Client: The target is a CBS domain-containing protein from unclassified Elusimicrobiota.

Target sequence: MEHLAELLAREVVSVGPSETVAVVARLMKEKHIGCVLVTEAGRAVGIFSERDLLNRVVCPQEDVRTAPVSRFMTPDPVTVEASEPLARVFDILSRRRFRHVPITRDGRPVGMVSLSDFSGILKEVFEEDRYAQYFVDYWTASQGRK

Starting antibody Fv: VH: QVQLQQSDAELVKPGASVKISCKASGYTFTDYPIHWAKQKPEQGLEWIGYISPYSGSTKYNEKFKGKATLTADKSSSTAYMQLNSLTSEDSAVYFCKREYPHHWGQGTTLTVSS VL: DIQMTQSPASLSVSVGETVTITCRASENIYFRLAWYQQKQGKSPQLLVYAAGRLADGVPSRFSGSGSGTQYSLKINSLQSEDFGSYYCQHSSAYQITFGGGTRLEIK

The predicted pose of the binder on its target:
């Protein structure tokens, strides 16, 4: 049977580690995505986000036309295997302030899940009344409210 | 505060086994792999392997396959390394560490002496 | 597997001097390199990650640089508390490789 995390995952948009920030930024704009995966030999070696672009490139006034994305990426991102429970993706997104989690199969990227992707599925769950209270209880516990 | 608290120094005889613990606090234990390293003064730092506390998945440096066994207990937020068939070559300080942001345990000194 | 060659193995220097320690990787590691300081009897402490990013609380006299296969840690205006051992580390999600280390001693 298919795992819910795999069903949530968008097709991963990835770049090589030598790609320039300018090319990556254009790709993010054209694809309407907030991050890209950086891969080498089919393995995730980093993740580069709009937040990284702002904080590590634009604000420090780096030269986007020459600087490689690998210089500014977050290396070795936390990933979730496609066979793992959806709850693990949920916990990572809610607790660790990550906006995106790469999904892997046998260590190779097959997708990426964002908080907005997860929210879309939760909207469908809320439209089935029997699940609305479960989600409220789970989110409240996951946010560590006390 | 992220902390990795390791078990106390061990003095053991050749041929015995020892189990070193690494208790995590201040973060969600299952979110990060735990790595182990060996250090002798003349040899520097040497990577032993890692464990994913969530899945129990492991990978070992080939040099330490058969010597070290890595396990994790989610309920106690503790990683373990068992070292088997101890010899004087196993006398060292052993560290656990978490990946970025990097945090190290304080180290566990193992002395193998007849 | 990626090999890390760190040099020099030791240095004897005076307070106030500038020191450079290098690490060479056997292949391009795309800035995935950390530098640690280790005092005798203590665990390693992070100085620099992602080749050039200074860890929180680390004095600005430390800096990391490099690209490709060649990376350096520079210590400007050495202080007495800077003596000890230094290690580079390359890591991926699945394994770690350490450099051989550099002992920094007071002249």
């Amino acid at each position: 049977m298919e795992h819910l995390a795999e069903l949530l995952a968008r097709e991963v948009v990835s770049v090589g580690p030598s790609e320039t920030v300018a090319v990556v930024a254009r790709l993010m704009k054209e694809k309407h995505i907030g991050c890209v995966l950086v891969t080498e030999a089919g393995r995730a070696v980093g993740i580069f986000s709009e937040r990284d672009l702002l904080n590590r490139v634009v604000c420090p006034q780096e030269d986007v036309r020459t600087a490689p994305v690998s210089r500014f990426m977050t290396p070795d991102p936390v990933t979730v295997e496609a066979s793992e429970p959806l709850a693990r993706v949920f916990d990572i997104l809610s607790r660790r302030r990550f906006r995106h989690v790469p999904i892997t199969r046998d260590g190779r990227p097959v997708g990426m899940v964002s908080l907005s992707d997860f929210s879309g599925i939760l909207k469908e769950v809320f439209e089935e009344d029997r699940y609305a209270q479960y989600f409220v209880d789970y989110w409240t516990a996951s946010q560590g409210r006390k | 505060q992220v902390q990795l608290q390791q078990s106390d120094a061990e003095l053991v005889k050749p041929g015995a086994s020892v189990k070193i613990s690494c208790k995590a606090s201040g973060y969600t234990f299952t979110d990060y792999p735990i790595h182990w390293a060996k250090q002798k003064p003349e040899q520097g730092l040497e990577w032993i392997g890692y464990i994913s506390p969530y899945s129990g998945s492991t990978k070992y440096n080939e040099k330490f396959k058969g010597k070290a066994t890595l396990t994790a207990d989610k309920s106690s937020s503790t990683a373990y390394m068992q070292l088997n068939s101890l010899t004087s070559e196993d006398s060292a300080v052993y560290f656990c560490k978490r990946e970025y942001p990097h945090h190290w345990g304080q180290g566990t000194t193992l002395t193998v002496s007849s | 597997d990626i090999q890390m060659t760190q040099s020099p193995a030791s240095l004897s220097v005076s307070v106030g001097e500038t020191v450079t320690i290098t690490c060479r990787a056997s292949e391009n590691i795309y800035f995935r390199l950390a530098w640690y300081q280790q005092k005798q009897g203590k665990s390693p402490q992070l100085l620099v990650y992602a080749a050039g990013r200074l860890a929180d609380g680390v004095p600005s006299r430390f800096s990391g640089s490099g690209s490709g296969t060649q990376y350096s840690l520079k210590i400007n205006s050495l202080q007495s508390e800077d003596f000890g051992s230094y290690y580079c580390q390359h890591s991926s999600a699945y394994q770690i490789t350490f450099g051989g280390g550099t002992r920094l001693e007071i002249k």

Consultant: Every structure and outcome here is a computed prediction, with nothing measured in a lab.

Client: Numbering each chain sequentially, round one changes heavy tyrosine 100 to histidine, light alanine 93 to lysine and light tyrosine 94 to aspartate. Tyr100 has no stable contact, Ala93's backbone hydrogen-bonds to target Asp76, and Tyr94 grazes target Gly107. Is this variant worth pursuing?

Consultant: Yes, it is predicted to bind better and becomes the template. Heavy His100 rests against target Pro75 and hydrogen-bonds to Asp76, light Lys93 hydrogen-bonds to target Thr79, and light Asp94 finds no lasting partner. Heavy Tyr32 gains target Phe98, while light Arg32 loses its salt bridge to target Glu40. Engaging heavy position 100 may help, but the mutations share the credit.

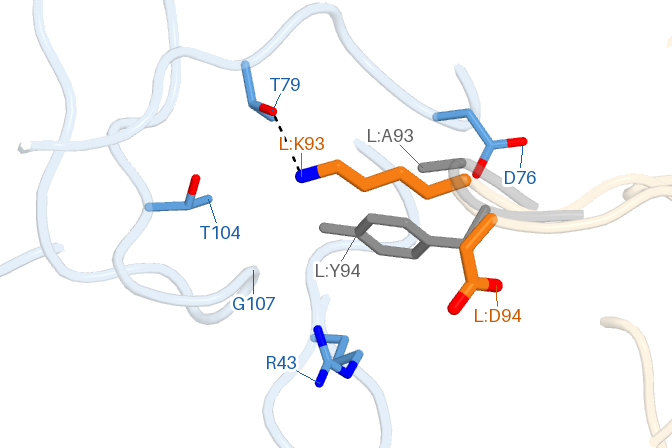
Light alanine 93 to lysine and tyrosine 94 to aspartate, old side chains gray and new orange, with target Asp76, Thr79 and Gly107 in blue. Throughout, dashed lines are the polar contacts of just the one model drawn; the text goes by what most predictions agree on, which may be fewer bonds.

Client: Round two changes heavy aspartate 31 to tyrosine and heavy tyrosine 54 to glutamate. Asp31 salt-bridges target Arg88; Tyr54 touches target Glu84 and Arg88. Would dropping this mean missing a better binder?

Consultant: No, drop it; predicted binding declines sharply. No reliable pose emerges, perhaps because the salt bridge is gone and a new acid faces target Glu84.

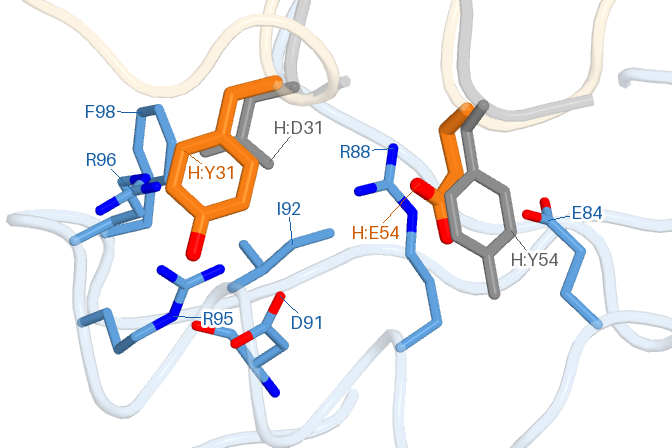
Heavy aspartate 31 to tyrosine and tyrosine 54 to glutamate, overlaid on the template pose near target Glu84 and Arg88.

Client: Round three changes heavy aspartate 31 to asparagine and light phenylalanine 31 to tyrosine. The aspartate pairs with target Arg88; the ring lies against target Pro68, Ser70 and Arg71. An upgrade?

Consultant: No, a large predicted downgrade, with no convincing placement. Both mutations roughly preserve shape, so the lost charge or added hydroxyl may be responsible.

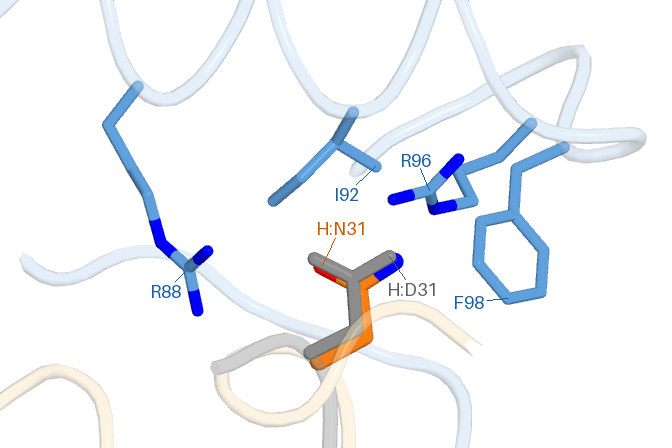
Heavy aspartate 31 to asparagine, overlaid on the template pose near target Arg88.

Client: Round four changes heavy aspartate 31 to arginine and heavy tyrosine 54 to phenylalanine, where both originals contact target Arg88. Does that improve binding?

Consultant: No, modelled binding is far worse, and the pose is uncertain. Arginine may be repelled by this arginine-rich target helix.

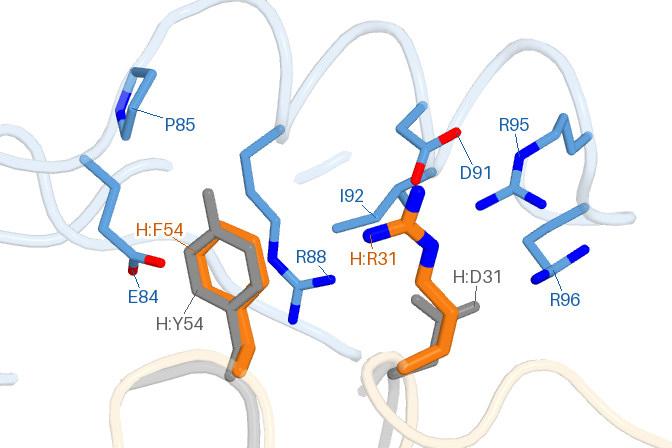
Heavy aspartate 31 to arginine and tyrosine 54 to phenylalanine, overlaid on the template pose near target Arg88 and Arg95.

Client: Round five changes heavy histidine 100 to threonine, light tyrosine 30 to asparagine and light phenylalanine 31 to tyrosine. On the target, His100 meets Pro75 and Asp76, Tyr30 meets Pro17, Glu40 and Ser70, and Phe31 covers the Pro68 patch. This would impair recognition: true?

Consultant: True, severely, in the prediction. No dependable complex appears, possibly because threonine and asparagine cannot replace rings lying against prolines.

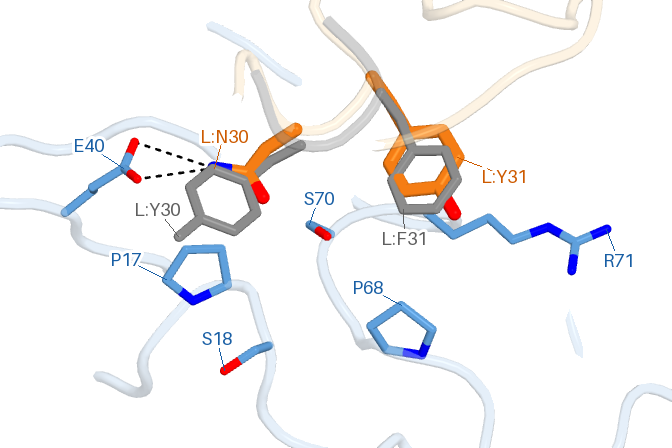
Light tyrosine 30 to asparagine and phenylalanine 31 to tyrosine, near target Pro17, Pro68 and Ser70.

Client: Round six changes heavy histidine 100 to arginine and light tyrosine 30 to histidine. The old residues contact target Pro75 and Asp76, and Pro17, Glu40 and Ser70, respectively. Worth pursuing?

Consultant: Yes, it is expected to bind better and becomes the template. Heavy Arg100 hydrogen-bonds to target Pro75's backbone and, through its own backbone, to target Arg96. Light His30 keeps target Pro17 and Ser70 and hydrogen-bonds to Glu40, which regains its bridge with light Arg32. Heavy Asp31 and Tyr32 engage target Arg96, while packing against target Phe98 and Glu84 disappears. The richer polar network plausibly explains the gain, though neither mutation is isolated.

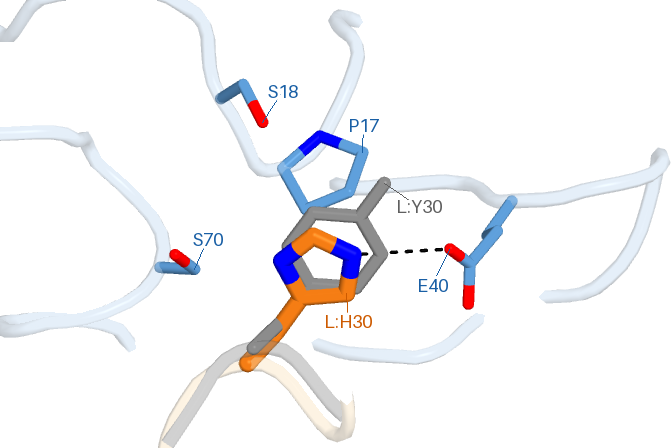
Light tyrosine 30 to histidine, near target Pro17, Glu40 and Ser70.

Client: Round seven changes heavy threonine 30 to glutamate, heavy tyrosine 54 to glutamate and light histidine 30 to phenylalanine. Thr30 grazes target Arg88, Tyr54 leans on it, and His30 hydrogen-bonds to target Glu40. An upgrade over the template?

Consultant: No, a predicted downgrade. Neither glutamate forms a salt bridge with target Arg88, though both keep the old contacts. Light Phe30 still packs but cannot hydrogen-bond, and heavy Arg100 loses its bond to target Arg96. Those missing bonds may be the cost.

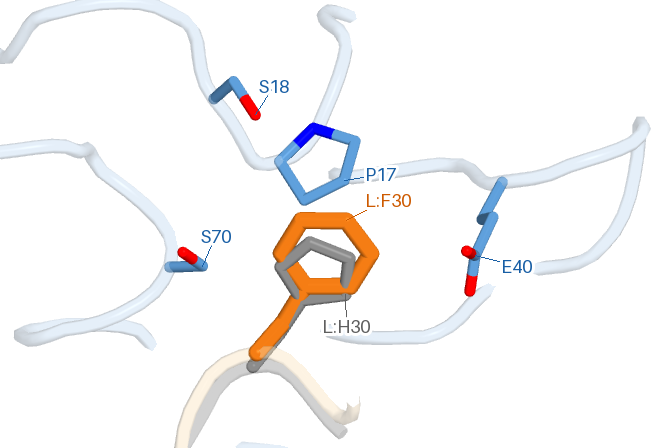
Light histidine 30 to phenylalanine, near target Pro17 and Glu40.

Client: Round eight changes heavy aspartate 31 to glycine, light arginine 32 to glycine and light aspartate 94 to tyrosine. These currently salt-bridge target Arg95, Glu40 and Arg43, respectively. Would I miss a better binder by dropping it?

Consultant: No, computed binding falls steeply, leaving no trustworthy pose. Stripping charge pairs from both chains probably removes too much anchoring.

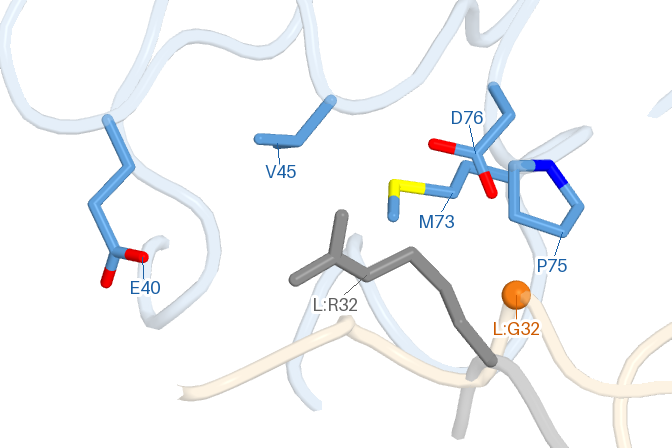
Light arginine 32 to glycine, near target Glu40, Val45 and Met73.

Client: Round nine changes light histidine 30 to arginine, light arginine 32 to methionine and light serine 92 to leucine. His30 and Arg32 hold target Glu40; Ser92 brushes target Asp76. Does binding go up?

Consultant: No, it is predicted to be much worse, with no settled placement. Methionine keeps a long chain without the charge, and an arginine at light position 30 apparently cannot compensate.

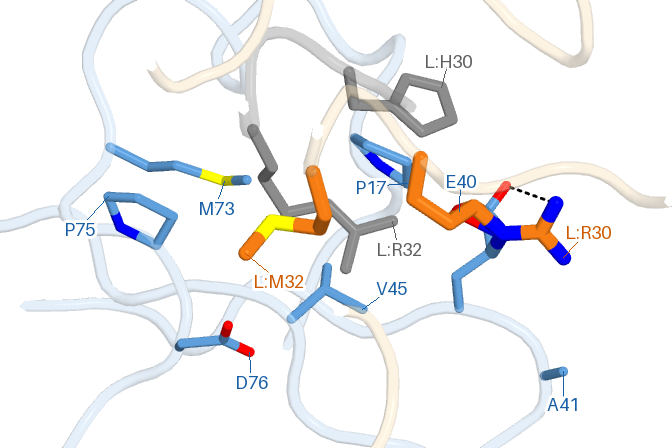
Light arginine 32 to methionine and histidine 30 to arginine, near target Glu40 and Val45.

Client: Round ten changes heavy aspartate 31 to asparagine, light phenylalanine 31 to glutamate and light serine 91 to threonine. Asp31 holds target Arg95 and Arg96, Phe31 covers target Pro68, and Ser91 grazes target Asp76. Recognition would suffer: true?

Consultant: True, predicted recognition suffers greatly, and the complex is unresolved. Losing the salt bridge, the aromatic packing or both could explain it.

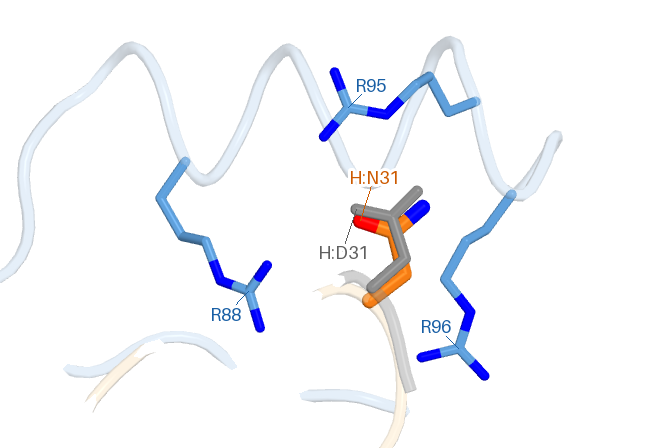
Heavy aspartate 31 to asparagine, overlaid on the template pose near target Arg95 and Arg96.

Client: Round eleven changes heavy arginine 100 to phenylalanine and light arginine 32 to tyrosine. Arg100 bonds to target Pro75 and Arg96; Arg32 bridges target Glu40 and lies along Val45, Met73 and Pro75. Is it worth pursuing?

Consultant: No, expected binding is far worse, without a credible pose. Rigid rings probably cannot reproduce arginine's reach and charge.

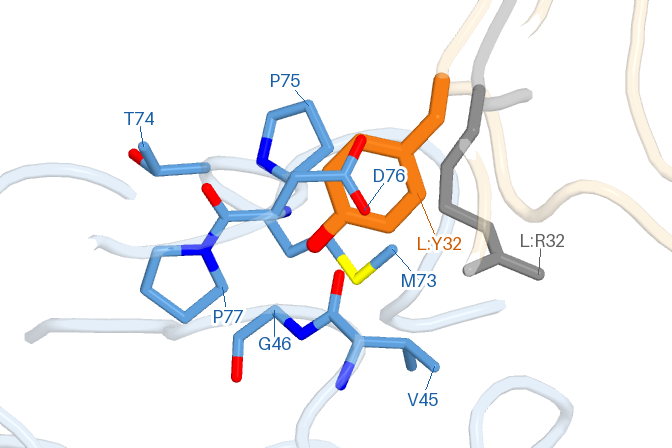
Light arginine 32 to tyrosine, overlaid on the template pose near target Val45, Met73 and Pro75.

Client: Round twelve changes heavy aspartate 31 to glycine and heavy tyrosine 54 to leucine. Asp31 grips target Arg95 and Arg96; Tyr54 rests on target Arg88. Would skipping it cost me a better binder?

Consultant: No, modelled binding drops drastically, and no clear docking remains. The missing acid is again a suspect, although losing the ring may contribute.

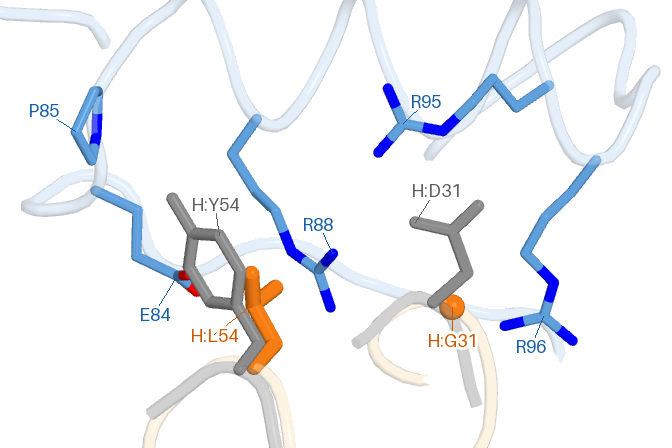
Heavy aspartate 31 to glycine and tyrosine 54 to leucine, overlaid on the template pose near target Arg88, Arg95 and Arg96.

Client: Round thirteen changes heavy arginine 100 to glycine and light serine 91 to arginine. Arg100 links target Pro75 and Arg96; Ser91 skims target Asp76. Is that an upgrade?

Consultant: No, a computed downgrade. Heavy Gly100 holds nothing consistently, and light Arg91 still only skims target Asp76, so the lost hydrogen bonds seem to go unreplaced.

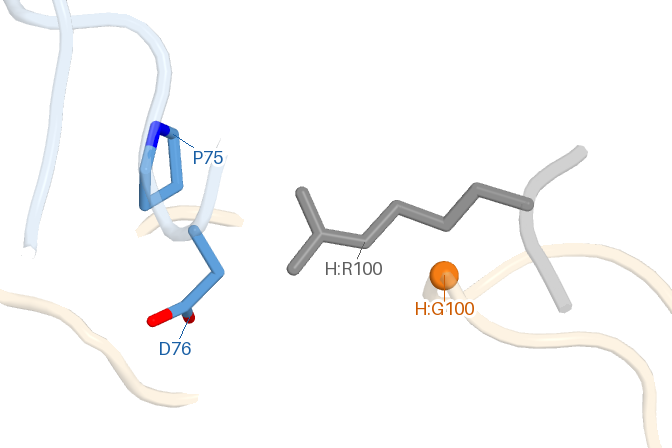
Heavy arginine 100 to glycine, near target Pro75 and Asp76.

Client: Round fourteen changes light histidine 30 to aspartate and light lysine 93 to alanine. His30 bonds to target Glu40; Lys93 sits near the similarly charged target Arg43. Does it bind better?

Consultant: No, predicted binding is far worse, with no reliable arrangement. An acid facing target Glu40 may outweigh any relief from removing the lysine.

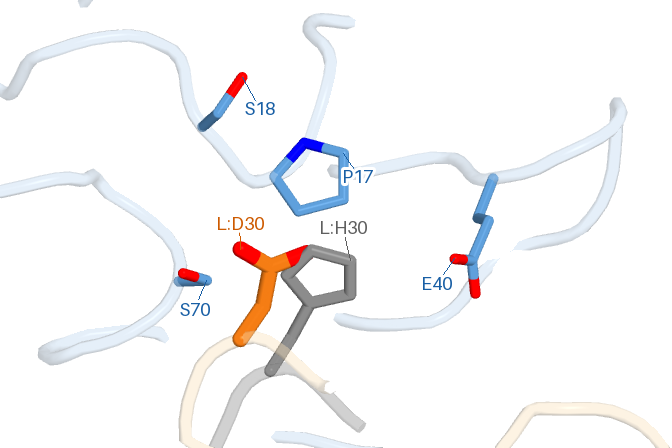
Light histidine 30 to aspartate, near target Pro17 and Glu40.

Client: Which design comes out best?

Consultant: Round six's, carrying heavy Arg100 and light His30, Lys93 and Asp94. It is predicted to bind far better than the start, with moderate confidence in its interface.

Final sequence: VH: QVQLQQSDAELVKPGASVKISCKASGYTFTDYPIHWAKQKPEQGLEWIGYISPYSGSTKYNEKFKGKATLTADKSSSTAYMQLNSLTSEDSAVYFCKRERPHHWGQGTTLTVSS VL: DIQMTQSPASLSVSVGETVTITCRASENIHFRLAWYQQKQGKSPQLLVYAAGRLADGVPSRFSGSGSGTQYSLKINSLQSEDFGSYYCQHSSKDQITFGGGTRLEIK

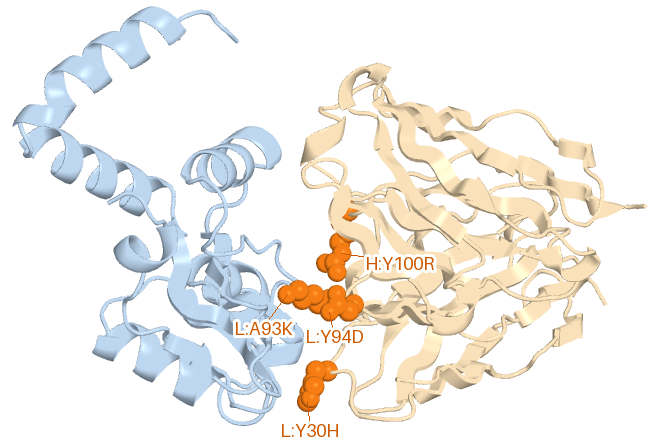
The final complex, target pale blue and binder pale orange, with side chains differing from the start as orange spheres.

Client: What does this target want from a binder?

Consultant: The predictions favor complementary charges: heavy Asp31 against target Arg95, light Arg32 against target Glu40, and perhaps light Asp94 against target Arg43. They also favor rings: a hydrogen-bonding histidine at light 30, light Phe31 on target Pro68, and heavy Tyr54 on target Arg88. Arginine suits heavy 100, reaching the target's backbone, as the unvaried light Arg53 does at target Arg71 and Met73.

They discourage replacing heavy Asp31, light Phe31 or light Arg32, or removing the ring at light 30, since every such variant loses its pose. Mutations always come in groups, however, so each preference remains an inference.